# Designing a minibinder against RimM

The target is bacterial ribosome maturation factor RimM: MPLVRVGSIRRPHGVKGQLKCDYRTDHPEWLDQRSHYLIYDHRSGEVLQLTLASIEHYHDCFLASFNEITSPEDGQRFNGWDIMYWVARGALPREEGEVYFFELEGMEVRTSNGDIVGKVVDVAETGAGMFLEVQGEKLILIPFNMEHVPELYLEEGYLVSDYSLLARDNRQ

The starting binder is: MRLMTDEEFEEIYRLLKEGKLEEAKEMLKEINDEESAEIMVEVREKAYNGGVENPDEVLRKALEVLKNISELYLQ

Predicted complex (target, then binder):
Amino acid sequence: MPLVRVGSIRRPHGVKGQLKCDYRTDHPEWLDQRSHYLIYDHRSGEVLQLTLASIEHYHDCFLASFNEITSPEDGQRFNGWDIMYWVARGALPREEGEVYFFELEGMEVRTSNGDIVGKVVDVAETGAGMFLEVQGEKLILIPFNMEHVPELYLEEGYLVSDYSLLARDNRQ
Amino acid sequence: MRLMTDEEFEEIYRLLKEGKLEEAKEMLKEINDEESAEIMVEVREKAYNGGVENPDEVLRKALEVLKNISELYLQ
Repeated sequence: MPLVRVGSIRRPHGVKGQLKCDYRTDHPEWLDQRSHYLIYDHRSGEVLQLTLASIEHYHDCFLASFNEITSPEDGQRFNGWDIMYWVARGALPREEGEVYFFELEGMEVRTSNGDIVGKVVDVAETGAGMFLEVQGEKLILIPFNMEHVPELYLEEGYLVSDYSLLARDNRQ
Repeated sequence: MRLMTDEEFEEIYRLLKEGKLEEAKEMLKEINDEESAEIMVEVREKAYNGGVENPDEVLRKALEVLKNISELYLQ
């Protein structure tokens, strides 16, 4: 279960201690599934637990009420803090064939022969489509599609791609 | 990710306090994940280098938060 950032706290909202937050996930519905969050400030190194009492979703932000925060003065200290969530691979609601981008991070990349290419370190969206950033001996960008990633084993934690073999053949 | 035992908690806390960061990080990676391990190392560095009044207490509380929330997620 990787720990991922699902939101960030912008500032207090209103007089009751709500916090205006930015989404840091493409899946805002995750914020409706659990109430306990690890809250982290990279600047100070502080870690706290906050308990989500209610949430109001908007197009580009959300308003969060936490049990521990009852005034804007209490909330002011959390400006810029990250909201962290542990996510189980394959455990989240999905439509058939759908994969969450965070599930791809950390997956081992293997060739069809079983050779290890590296690990997925990031997923990038570009004008040319979706790409896996794979770190082995060097960084490789693998197009994320059925042609170049025909097999995906979420529970086993690996995927299959021969894309690196195609690039190697072209060099020689 | 799995449950951290009380013995593992105290060992990780001791390793972090003593500055044995790679050993603490290796235990946290096995128990939780790599990001949790990186966070705890960063907390330790900032608590001890940042002029905090009681860095031991700051460090212990952070590890308690990590343990408590991860337990709730494993239910």

All structures and binding changes here are computational predictions, not experimental observations.

## Mutant 1

Problem: Do the binder mutations N32F + I69F favour binding or disfavour it?

Solution: Neither, the prediction suggests, so the starting binder remains the parent sequence. In helix 2, N32 only grazes target M1 and W86, whereas F32 rests against W86. In helix 4, F69 keeps the isoleucine's contacts with target H36, Y37, L38, Q49 and W86 and adds Y85, but binder Y73 loses its packing against target H36 and Y85. Gains and losses may cancel.

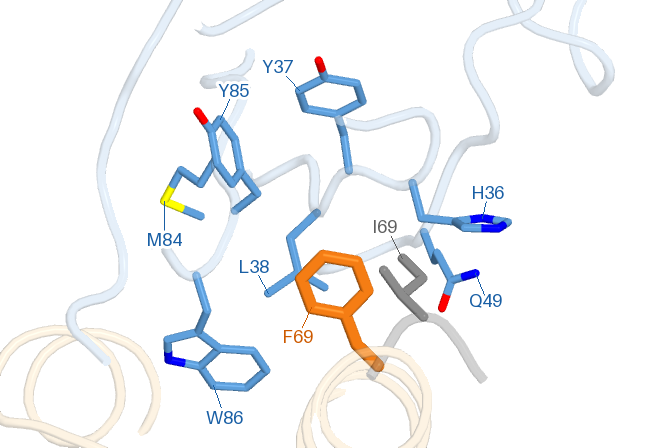
I69F beside target H36, L38, Y85 and W86, with the old side chain gray, the new one orange and target residues blue. Here and below, any dashes link polar atoms that lie close in one sampled model; the discussion ignores those that don't recur across predictions.

## Mutant 2

Problem: Is I69F on its own bad news for binding?

Solution: Yes, predicted binding suffers badly, and the binder has no reliable placement. The site around target L38 and W86 probably accommodates a rigid ring less readily than isoleucine. Mutant 1 differs only by N32F, which therefore appears to offset the damage.

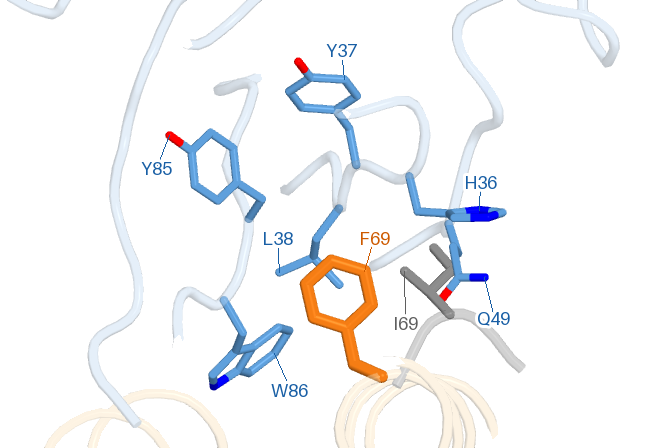
I69F among target H36, Y37, L38, Q49 and W86.

## Mutant 3

Problem: Hypothetically, would L74I make this binder worse at binding the target or better?

Solution: Much worse, by prediction. L74, in helix 4, has no lasting target contact, yet the mutant fails to dock convincingly. The contacts do not explain this.

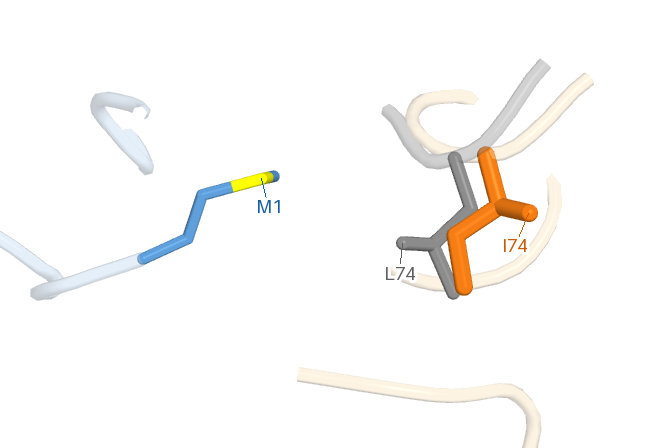
L74I near target M1, overlaid on the parent's pose.

## Mutant 4

Problem: Does A62L + L66M favour binding or disfavour it?

Solution: It strongly disfavours predicted binding. In the parent sequence, these helix 4 residues meet a target sheet, A62 at V47 and L66 at W86; the mutant yields no trustworthy complex. Crowding is plausible, but neither mutation can be blamed individually.

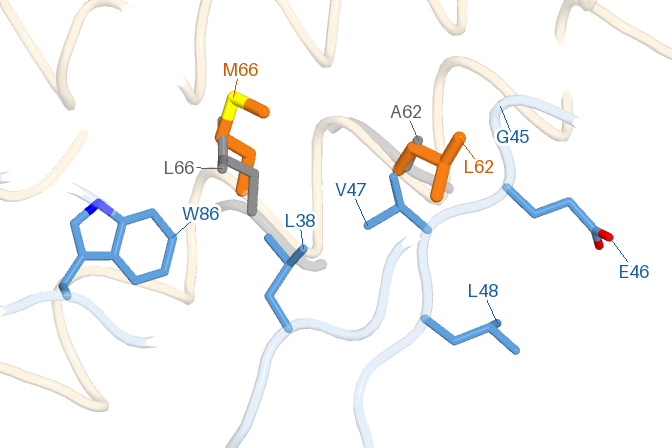
A62L + L66M near target L38, V47 and W86, overlaid on the parent's pose.

## Mutant 5

Problem: Frankly, is V43Q bad news for binding?

Solution: Yes, modelled binding falls sharply. V43, in helix 3, lies against target G45, and with glutamine the binding position becomes uncertain. Glycine lets a neighbour approach its backbone closely, perhaps leaving too little room for a longer, polar side chain.

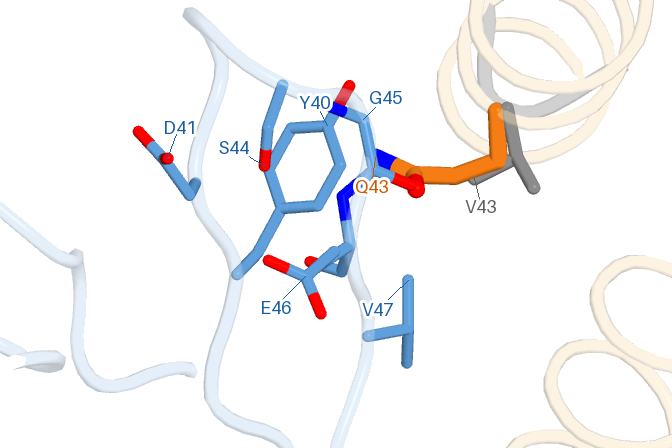
V43Q near target Y40, S44 and G45, overlaid on the parent's pose.

## Mutant 6

Problem: Would I69L make this a worse binder or a better one?

Solution: Better, by prediction, and I69L enters the parent sequence. Leucine touches the same target residues as isoleucine (H36, Y37, L38, Q49 and W86), while binder I39 gains contact with target M84. Moving the branch away from the backbone may improve the fit in this sequence without phenylalanine's bulk, and leucine generally suits helices better.

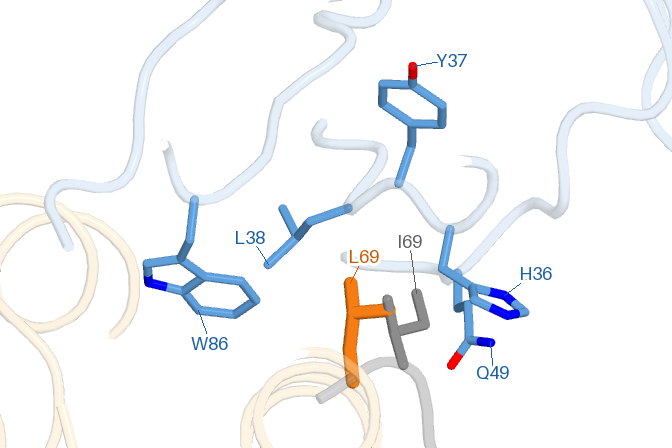
I69L among target H36, Y37, L38, Q49 and W86.

## Mutant 7

Problem: Does Y73F favour binding or disfavour it?

Solution: It heavily disfavours computed binding. Y73, in helix 4, nestles among target R34, H36, Y85 and W86 and hydrogen-bonds to the H36 backbone. Phenylalanine lacks only the hydroxyl, yet no dependable complex emerges, suggesting that this bond anchors the end of the helix.

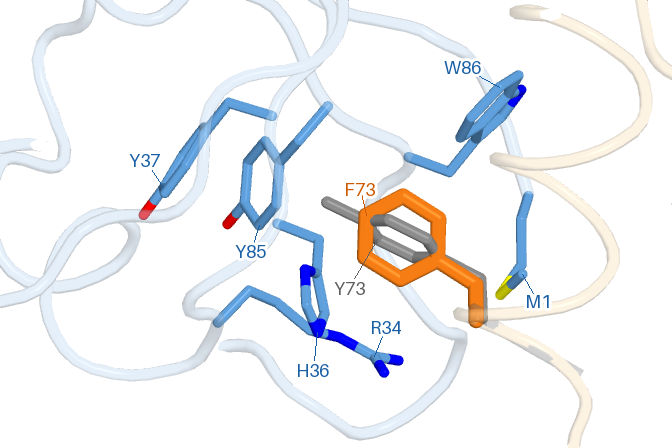
Y73F near target R34, H36, Y85 and W86, overlaid on the parent's pose.

## Mutant 8

Problem: Is N32F + E35M bad news for binding?

Solution: No, good news: predicted binding rises, and both mutations join the parent sequence. F32 turns a glancing contact with target W86 into steady packing. In helix 3, M35 meets target L3 as glutamate does, but without placing a charge beside that hydrophobic residue. Binder V65 and L66 gain contact with target L38, while binder I39 and L69 lose target M84 and Y37, respectively. Better nonpolar packing may explain the gain, though this comparison cannot divide the credit.

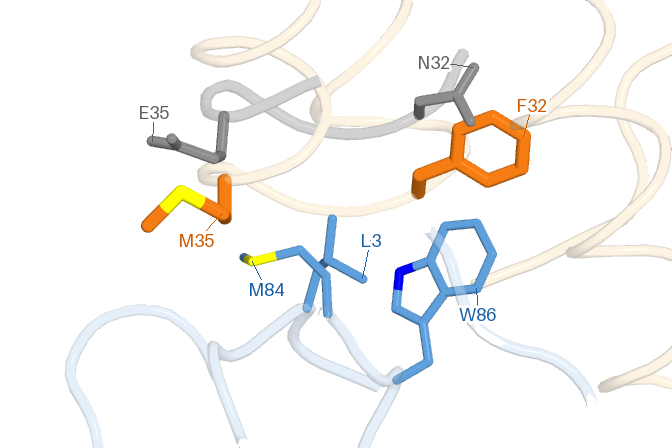
N32F + E35M beside target L3, M84 and W86.

## Mutant 9

Problem: Hypothetically, would N68Y make binding worse or better?

Solution: Far worse, in the model. Either residue at this helix 4 position merely brushes target Q49. Binder I39 regains target M84, but binder V65 and L66 lose target L38, and Y73 loses its packing on target H36. The ring may disturb how the helix sits while adding little itself.

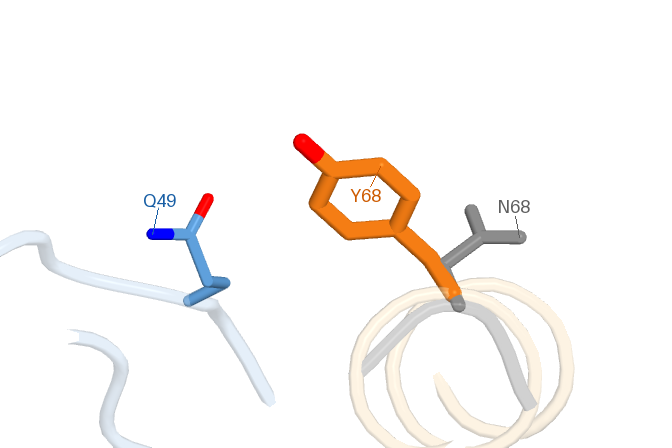
N68Y beside target Q49.

## Mutant 10

Problem: Does E42D favour binding or disfavour it?

Solution: It favours predicted binding and is carried into the parent sequence. Both acids hydrogen-bond from helix 3 to target Y40. Aspartate is shorter and may give up less freedom in making that bond. The contacts alone do not explain the gain, since helix 4 loses some packing against target V47, L38 and W86.

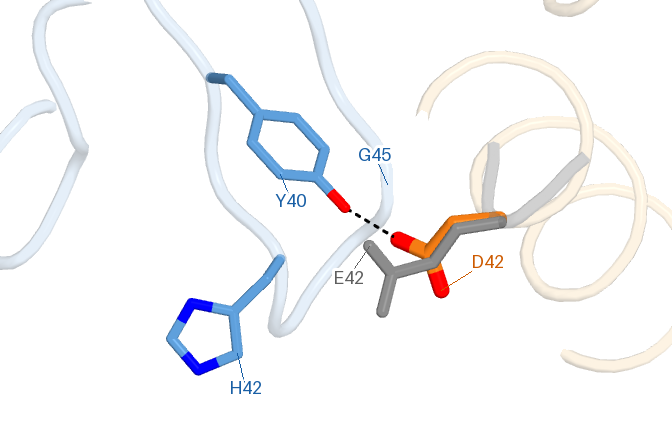
E42D beside target Y40, H42 and G45.

## Mutant 11

Problem: Frankly, is V41I + L72E bad news for binding?

Solution: No, the prediction is neutral news, and the parent sequence stays. Position 41, in helix 3, makes no consistent target contact either way. In helix 4, E72 keeps leucine's packing against target H36 and adds a hydrogen bond to it. The cost of stripping water from the carboxylate may offset that bond.

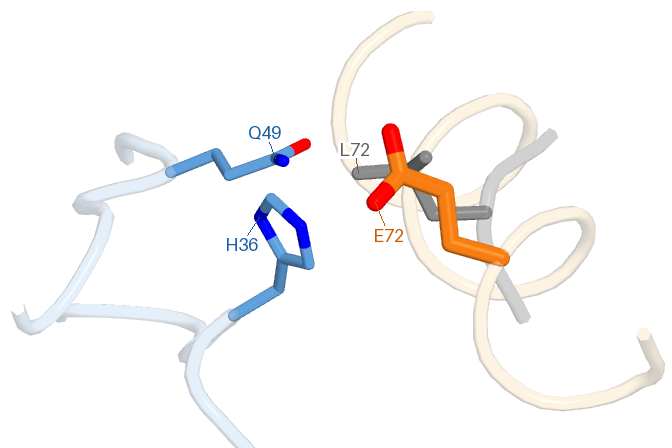
L72E beside target H36 and Q49.

## Mutant 12

Problem: Would V58Q make this binder worse at binding the target or better?

Solution: Neither, by prediction, so it is not kept. V58, in helix 4, has no steady partner, whereas glutamine hydrogen-bonds to the backbone of target S44. Other binder residues gain packing against target M84, V47 and W86, while binder K46 loses its packing on target R43. Extra contacts need not mean stronger predicted binding.

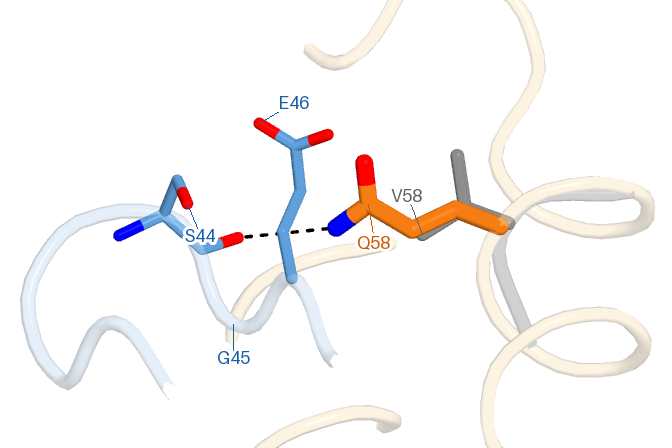
V58Q near target S44, G45 and E46, with the parent overlaid on the mutant's pose.

## Mutant 13

Problem: Does A62R favour binding or disfavour it?

Solution: It greatly disfavours modelled binding. A62 only skims target V47, and with arginine no credible docking remains. A long, charged side chain probably fits poorly in this gap. That agrees with mutant 4, which also enlarges position 62, albeit alongside another mutation.

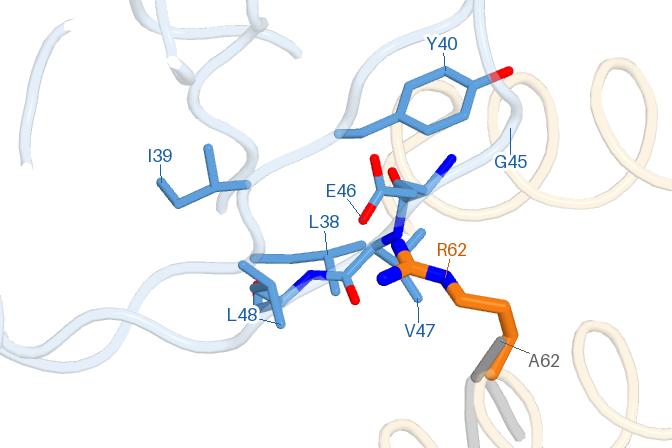
A62R near target L38, Y40 and V47, overlaid on the parent's pose.

## Mutant 14

Problem: Is M35Q bad news for binding?

Solution: No, it is neutral news: predicted binding holds about level, and the parent sequence keeps M35. Both side chains lie against target L3 and M84, and binder L66 regains target W86. A long, uncharged residue seems sufficient here, even with a polar tip.

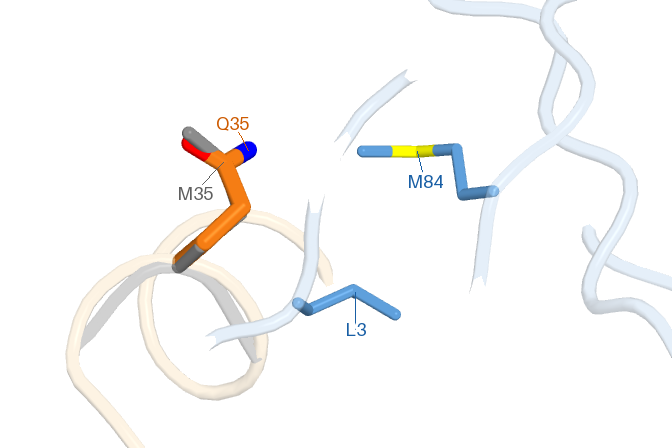
M35Q beside target L3 and M84, with the parent overlaid on the mutant's pose.

## Mutant 15

Problem: Hypothetically, would D33V make binding worse or better?

Solution: Much worse, as computed. From a binder loop, D33 touches target P2 and L3 and hydrogen-bonds to the L3 backbone and to W86. Valine keeps only the P2 contact, and binder S36 also loses its hydrogen bond to target W86. The carboxylate seems to organise a polar network that a hydrocarbon side chain cannot sustain.

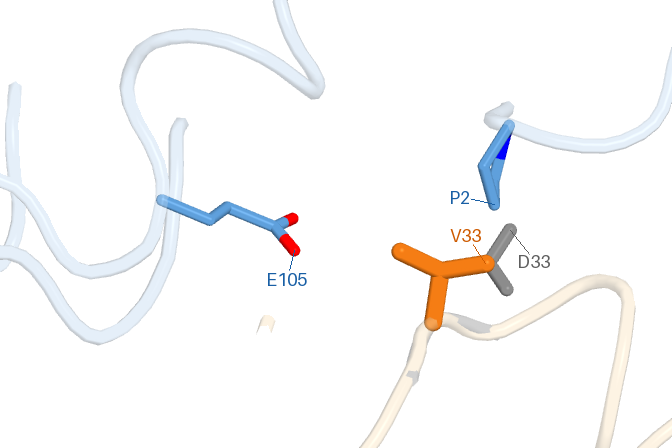
D33V with target P2 and E105, the parent overlaid on the mutant's pose.

## Mutant 16

Problem: Does L69I favour binding or disfavour it?

Solution: Neither, it seems from the prediction, and L69 stays. Isoleucine retains target L38, Q49 and W86 but loses H36, with mixed gains and losses elsewhere. Leucine's advantage in mutant 6 thus appears to depend on the surrounding sequence.

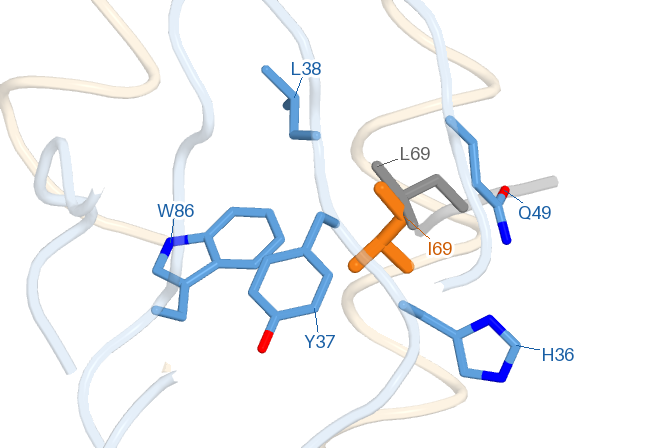
L69I among target H36, L38, Q49 and W86.

## The resulting design

The best design is mutant 10, which carries N32F + E35M + E42D + I69L and is predicted to bind far better than the starting binder.

Its sequence is: MRLMTDEEFEEIYRLLKEGKLEEAKEMLKEIFDEMSAEIMVDVREKAYNGGVENPDEVLRKALEVLKNLSELYLQ

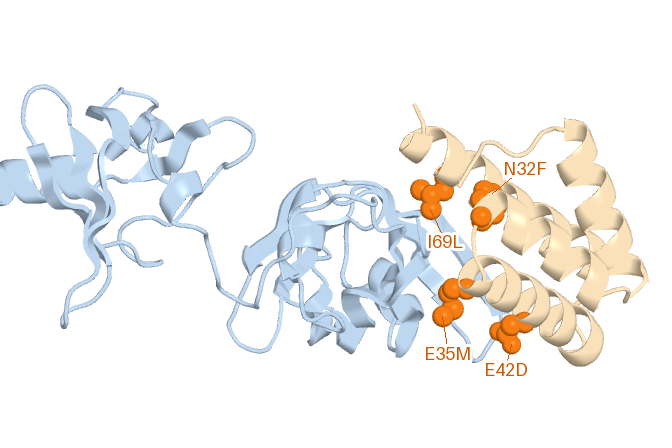
The whole final complex, with the target pale blue, the binder pale orange and side chains that differ from the start as orange spheres.

## What RimM wants from a binder

The predictions favour nonpolar packing around target W86 and L38. This calls for phenylalanine at binder position 32 and an aliphatic residue at 69, either leucine or, in the final sequence, isoleucine. At binder position 35, methionine or glutamine suits target L3 and M84.

They also favour precise polar anchors: binder Y73 bonding to the target H36 backbone, binder D33 to the target L3 backbone and W86, and the short acid D42 to target Y40. Binder V43 and K46 complete the interface around target residues 42 to 45.

The predictions argue against removing the polar groups at binder positions 33 and 73, placing long side chains at 43 or 62, and introducing aromatic rings at 68 or 69. They also favour keeping binder L74 over isoleucine, even though it has no steady contact with the target.